Reshaping a nanobody against a bacterial DUF2283 protein

The surface this nanobody covers, on a bacterial DUF2283 domain-containing protein, consists mostly of strands, with some adjoining loops. It carries many aspartates and glutamates, interspersed with basic and nonpolar side chains.

Target sequence: MRIEYDPEANALYIRFRDTKPADNIDIQDGLTVDLDDQKRLIGIEILDLSHRLPPDTLATITLQNLLTSTS

Starting nanobody: QVQLVESGGGLVRPGGSLRLSCAASGSTISDFRMGWYRQAPGKQRELVARISYLGIANYADSVKGRFTISRDNAKNAVYLQMNSLKPEDTAVYYCNAKDDDDFSVSYWGQGTQVTVSS

In silico complex, binder last:
């Protein structure tokens, strides 16, 4: 999983697959889900980021309960 | 690798129309997400419109219903039709391209000035 932030464009992309999108779905203006030809999730594009997220949201990324299975 | 050149800016009265063009060279834009941004003096650069390589368009709320983004991959160009222009639309308008293999990077044109004044 890769997070691609462009401060100049005020945009964020969360990439789950390195595949060219075949379709997209707009959840709302500036929030788009990319899908492949089998409707699998490729990524999420978030535009106008500074007006959508609290300040300093990207200063820290916390990953909880990753695939480290100890249970 | 892609160079972008904007044109079509100018002075127009409120209520008028302009059509901006963005000519791309160095690479085809068929796999690029394209957009228009604008920057007024003393303000941050803001998104105006974006069009995916599949043709899905998104607009800032302030321009919805007045502006239309379009692309012509055969001409390697992107357009912004601006109708019902207002003084608050005054800004330098920039063409933006993002390659789908690295969305952390943008390519920008030099900008074209749009002035809406009576």
């Amino acid at each position: 999983m890769r997070i691609e932030y462009d401060p100049e464009a005020n945009a964020l992309y969360i990439r789950f697959r390195d595949t060219k999108p075949a379709d997209n779905i707009d959840i709302q203006d500036g929030l788009t889900v990319d899908l492949d030809d089998q409707k699998r999730l490729i990524g999420i594009e978030i535009l106008d980021l500074s007006h959508r997220l609290p300040p300093d949201t990207l200063a820290t990324i916390t990953l909880q309960n990753l695939l480290t299975s100890t249970s | 690798q892609v160079q972008l050149v904007e044109s079509g800016g100018g002075l127009v009265r409120p209520g008028g129309s302009l059509r901006l063009s963005c000519a791309a060279s160095g690479s085809t834009i068929s796999d690029f997400r394209m957009g228009w941004y604008r920057q007024a003096p003393g303000k941050q650069r803001e998104l105006v419109a974006r069009i995916s390589y599949l043709g899905i368009a998104n607009y800032a709320d302030s321009v919805k219903g007045r502006f239309t983004i379009s692309r012509d991959n055969a001409k390697n160009a992107v357009y912004l039709q601006m109708n019902s222009l207002k003084p608050e639309d005054t800004a330098v308008y920039y063409c933006n391209a993002k390659d789908d293999d690295d969305f952390s990077v943008s390519y920008w044109g030099q900008g074209t000035q749009v002035t809406v004044s009576s």

Every structure and effect described here is predicted, and none rests on a binding measurement. Each design applies replacements chosen by a script to the best sequence so far, called the working design, and is compared with it. Residues are numbered sequentially along each chain, not by an antibody scheme, and CDR1 to CDR3 are the nanobody's binding loops.

Problem 1. What does Phe103→Val + Ser106→Trp, both in CDR3, do to the starting nanobody?

Solution. The modelled interface deteriorates, so the start remains the working design. Phe103 lies against target Tyr13 and hydrogen-bonds through its backbone to target Glu4, while Ser106 hydrogen-bonds to target Asp6. The variant cannot be placed reliably on the target, so its contacts are unknown, and neither replacement can be blamed alone.

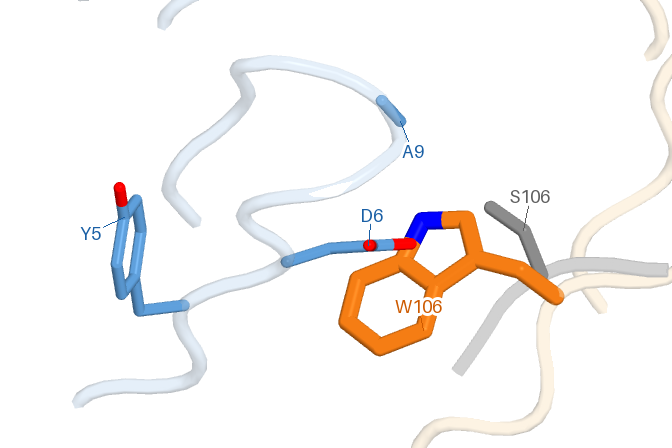
Ser106→Trp laid onto the earlier pose near target Tyr5, Asp6 and Ala9, with the old side chain gray, the new one orange and target residues blue. Only one of the repeated predictions is pictured each time, with dashes for its possible hydrogen bonds; a bond that most other predictions lack is treated as absent in the text.

Problem 2. How does Ser52→Thr + Ile56→Asn in CDR2 fare?

Solution. The modelled interface improves greatly, and this becomes the working design. Ser52 only grazes target Asn24, as Ile56 does target Asn24 and Asp26. Both new side chains rest against Asn24, with Thr52 hydrogen-bonding to it and Asn56 to Asp26. Elsewhere, binder Leu54, Asn58 and Lys98 gain contacts with target Pro21, Gly30 and Asp6, respectively. Compact polar groups probably suit this polar strand, though the credit belongs to the pair.

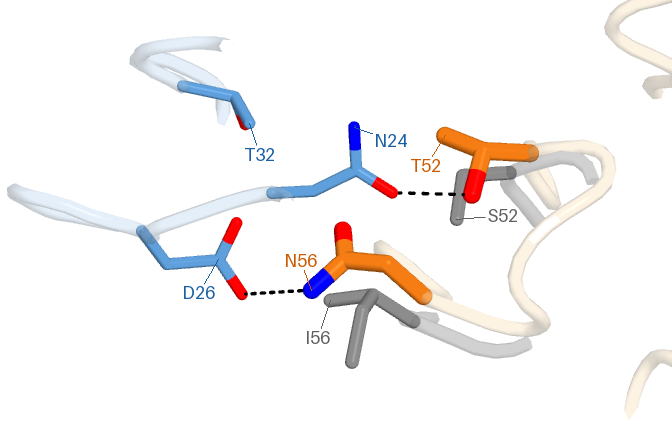
Ser52→Thr + Ile56→Asn with target Asn24, Asp26 and Thr32.

Problem 3. What follows from Thr52→His + Ser106→Asn, in CDR2 and CDR3?

Solution. The predicted effect is strongly negative, and both are dropped. His52 hydrogen-bonds to target Asn24 and Asp34, and Asn106 to target Asp6 and Glu8. However, binder positions 52 and 56 lose their close fit against Asn24, and binder Tyr53 loses its contact with target Lys20 and its bond to the Pro21 backbone. The larger histidine may unsettle CDR2, although its effect is not isolated.

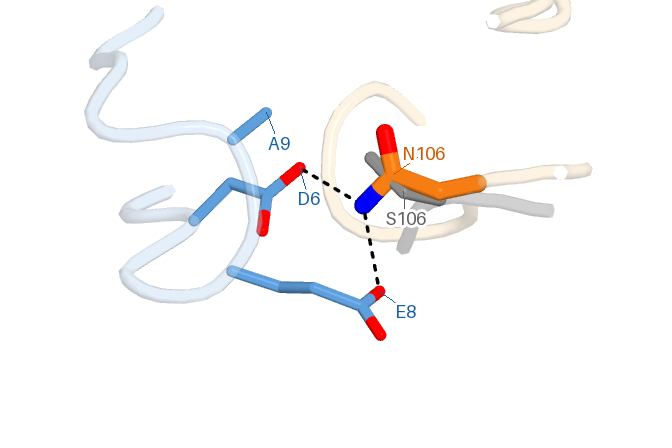
Ser106→Asn with target Asp6, Glu8 and Ala9.

Problem 4. What is the effect of Arg50→Tyr in CDR2?

Solution. This design is far inferior by the score, so Arg50 stays. The arginine forms a salt bridge with target Glu45, hydrogen-bonds to target Thr32 and leans on target Leu47. Tyrosine still touches Leu47 and hydrogen-bonds to Glu45, but the salt bridge and the Thr32 bond disappear. A neutral hydroxyl seems a poor substitute for a positive charge here.

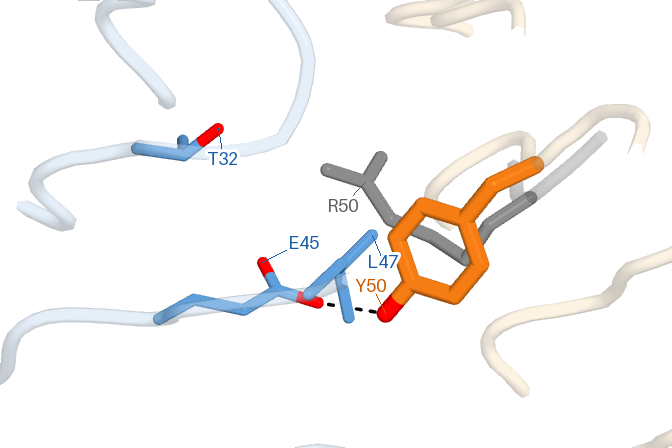
Arg50→Tyr with target Thr32, Glu45 and Leu47.

Problem 5. How does Thr52→Tyr + Ser106→Asp compare with the working design?

Solution. The modelled interface deteriorates sharply, and the pair is discarded. No trustworthy pose emerges to show what replaces the hydrogen bonds to target Asn24 and Asp6. Tyrosine could crowd the former and aspartate could repel the latter, but both ideas are conjecture.

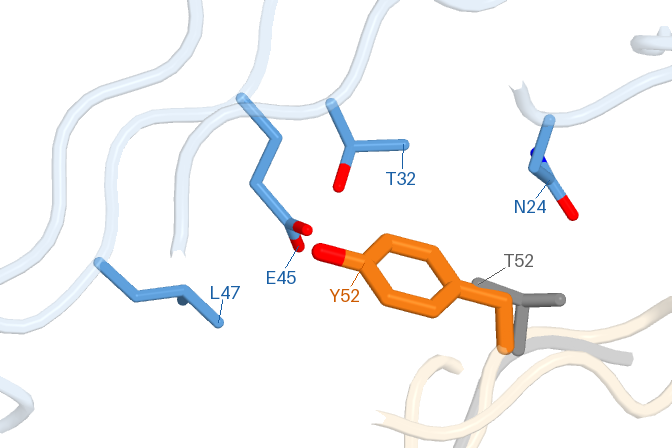
Thr52→Tyr laid onto the earlier pose, with target Asn24, Thr32, Glu45 and Leu47.

Problem 6. What happens with Asp100→Glu in CDR3?

Solution. The predicted effect is about neutral, and Asp100 stays. Either residue hydrogen-bonds to target Arg15 through its backbone, which needs no particular side chain. The longer glutamate brings its negative charge near target Asp34 at no evident cost.

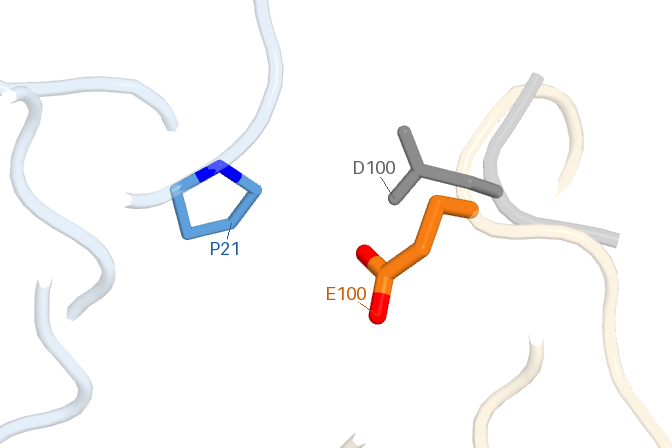
Asp100→Glu with target Pro21.

Problem 7. What does Asp100→Gly do at the same position?

Solution. The design is roughly level by the score and is not adopted. The backbone bond to target Arg15 survives removal of the side chain, suggesting that the main chain does the work here. Binder Asn58 loses its hydrogen bond to target Gly30 without apparent penalty.

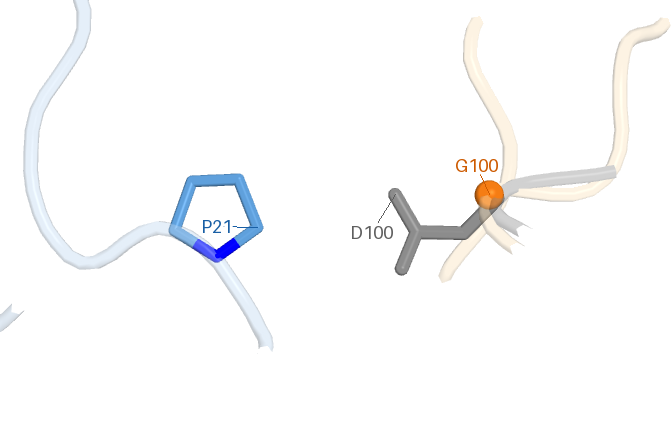
Asp100→Gly with target Pro21.

Problem 8. How does Asn58→Ser in CDR2 turn out?

Solution. The modelled interface holds steady, and Asn58 remains. Serine keeps the hydrogen bond to the target's Gly30 backbone and adds one to Asp29, but no longer touches target Leu47. Binder Tyr59 and Lys64 also gain contacts with Asp29, and binder Asp61 no longer sits close to that like charge. These apparent gains bring no net advantage.

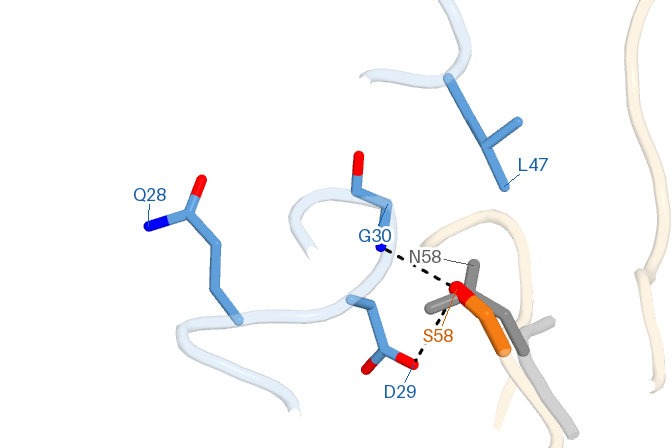
Asn58→Ser with target Gln28, Asp29, Gly30 and Leu47.

Problem 9. What comes of Tyr53→Glu in CDR2?

Solution. The predicted effect is positive, and Glu53 joins the working design. Tyrosine lies against target Lys20 and Pro21 and hydrogen-bonds to the Pro21 backbone. Glutamate keeps only the packing against Pro21, while binder Leu54 now reaches target Asn24. A negative charge may be welcome near Lys20, but Glu53 shows no salt bridge, so the contacts do not fully explain the gain.

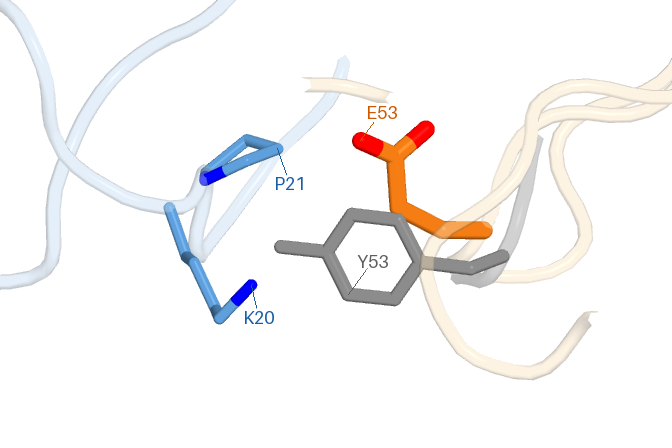
Tyr53→Glu with target Lys20 and Pro21.

Problem 10. With Glu53 in place, what does Asn58→Ser do?

Solution. The predicted effect is again neutral, and the working design is unchanged. In this model Asn58 simply rests on target Leu47. Serine trades that for a hydrogen bond to the target's Gly30 backbone, and binder Lys64 settles against target Asp29. The exchange appears even.

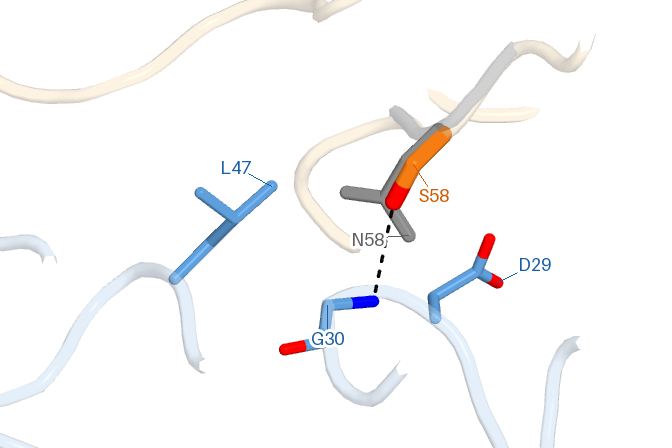
Asn58→Ser with target Asp29, Gly30 and Leu47.

Problem 11. What results from Arg33→Tyr in CDR1?

Solution. The design is much inferior by the score, so Arg33 is kept. Arginine forms salt bridges with target Asp34 and Glu45, which an uncharged tyrosine cannot do. Their loss is the likely cause, although the variant's position is too uncertain for its contacts to be read.

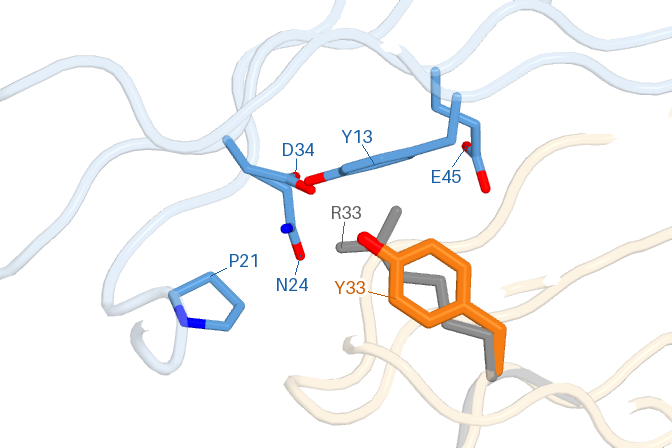
Arg33→Tyr laid onto the earlier pose, with target Tyr13, Pro21, Asn24, Asp34 and Glu45.

Problem 12. How does Phe103→His in CDR3 compare?

Solution. It is about equal by the score, and Phe103 stays. Histidine preserves both the backbone bond to target Glu4 and the contact with target Tyr13, though binder Leu54 slips off target Asn24. Another flat ring apparently serves as well.

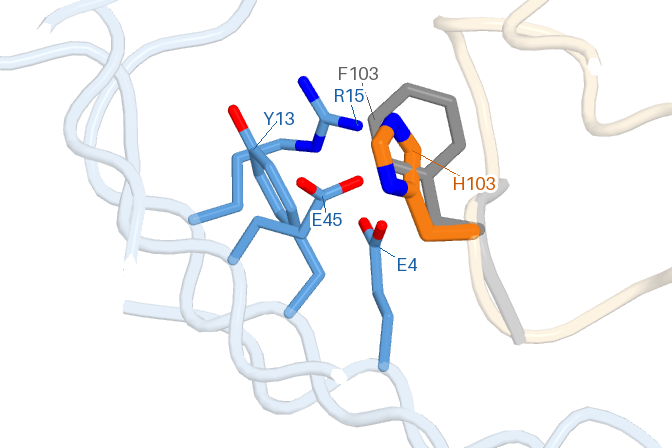
Phe103→His with target Glu4, Tyr13, Arg15 and Glu45.

Problem 13. What about the neighboring replacement Ser104→Ala?

Solution. The modelled interface is essentially unchanged, and Ser104 remains. Both small side chains sit against target Glu4, so the serine hydroxyl seems to add little.

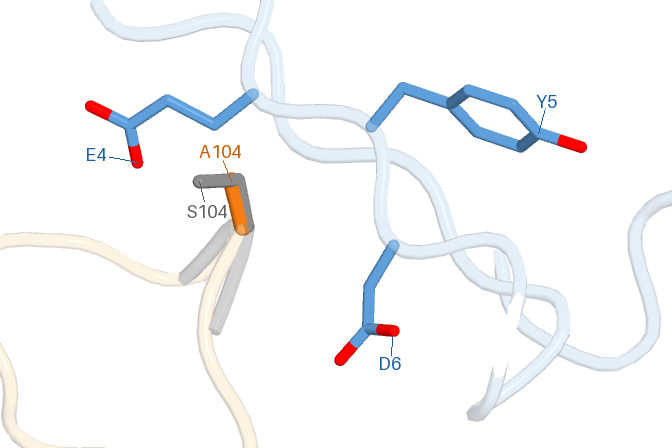
Ser104→Ala with target Glu4, Tyr5 and Asp6.

Problem 14. What is the outcome of Asp100→Asn + Ser106→Leu in CDR3?

Solution. The modelled interface deteriorates markedly, and neither is kept. In the current working design Asp100 has a salt bridge with target Lys20, which asparagine loses while retaining the backbone bond to target Arg15. Leu106 puts a nonpolar group against target Asp6 in place of serine's hydrogen bond, and binder Glu53 ends up near the like charge of target Asp34. The earlier tolerance at position 100 casts suspicion on leucine, but those designs lacked Glu53, so either replacement may contribute.

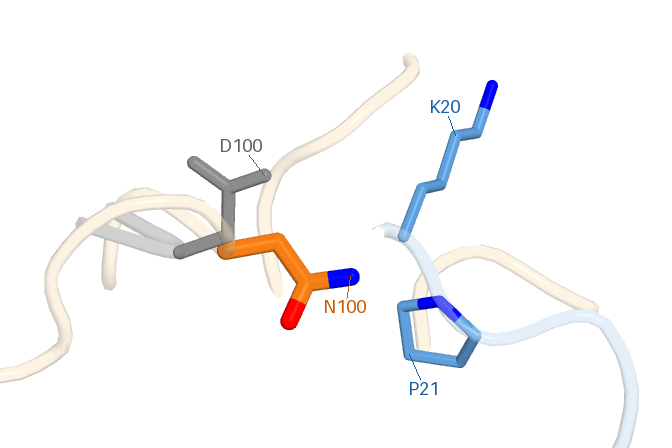
Asp100→Asn with target Lys20 and Pro21.

Problem 15. How does Arg50→Asn + Asp102→Phe, in CDR2 and CDR3, fare?

Solution. The predicted effect is negative, and the working design stands. Asn50 still touches target Leu47 but lacks arginine's links to target Glu45 and Thr32, and binder Asn58 leaves Leu47. Phe102 removes a like charge near target Glu4, yet hardly reaches that residue. As with tyrosine at position 50, the missing salt bridge is a plausible cause, though this pair does not isolate it.

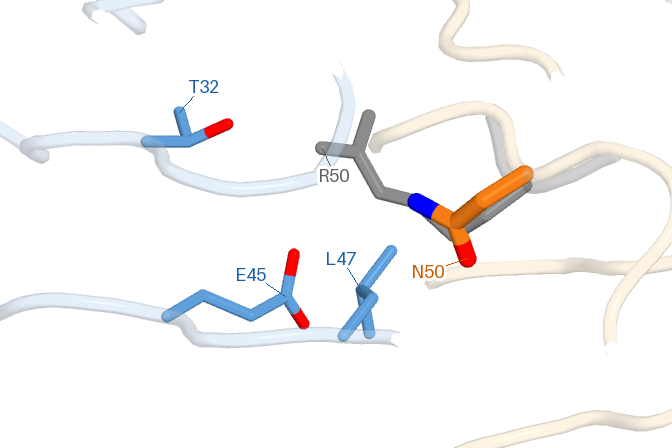
Arg50→Asn with target Thr32, Glu45 and Leu47.

Problem 16. What does Lys98→Asp in CDR3 do?

Solution. The design is inferior by the score, and Lys98 stays. Lysine lies against target Asp6 and forms a salt bridge with it, whereas aspartate sets one negative charge beside another. Binder Arg50 also loses its bond to target Thr32. The charge reversal probably outweighs the new contacts of binder Asn58 with target Asp26 and binder Phe103 with target Arg15.

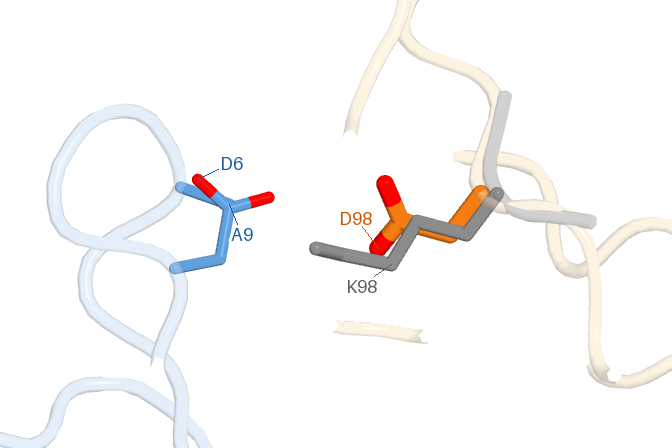
Lys98→Asp with target Asp6 and Ala9.

The best design overall is design 9, carrying Ser52→Thr + Tyr53→Glu + Ile56→Asn. It is far superior to the start by the score, and its interface is predicted with confidence.

Final nanobody: QVQLVESGGGLVRPGGSLRLSCAASGSTISDFRMGWYRQAPGKQRELVARITELGNANYADSVKGRFTISRDNAKNAVYLQMNSLKPEDTAVYYCNAKDDDDFSVSYWGQGTQVTVSS

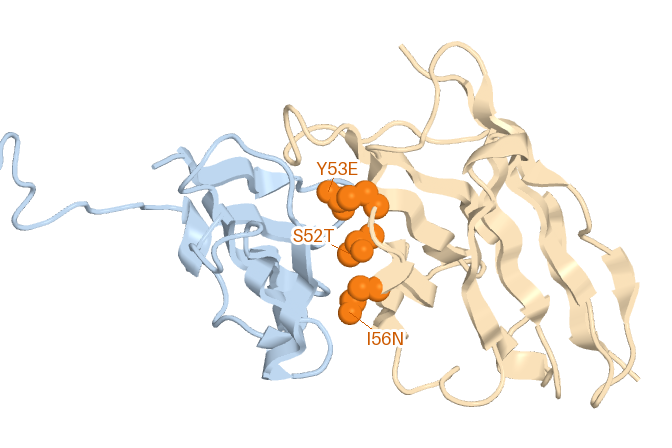
The whole final complex, with the target pale blue, the binder pale orange and the side chains that differ from the start as orange spheres.

Against this target, the predictions favor positive side chains facing the acidic strands: binder Arg33 at target Asp34 and Glu45, Arg50 at Glu45, and Lys98 at Asp6. In CDR2 they favor the compact polar pair Thr52 and Asn56 against target Asn24 and Asp26, and glutamate over tyrosine at position 53, beside target Pro21. There is latitude elsewhere in the binder: asparagine or serine at 58, phenylalanine or histidine at 103, serine or alanine at 104 and, at least alongside Tyr53, glutamate or glycine at 100.

The predictions argue against removing or reversing those positive charges. They also suggest avoiding bulky rings at binder position 52 and keeping the small, hydrogen-bonding Ser106 beside target Asp6, with the caution that these two positions were only ever changed as part of paired replacements.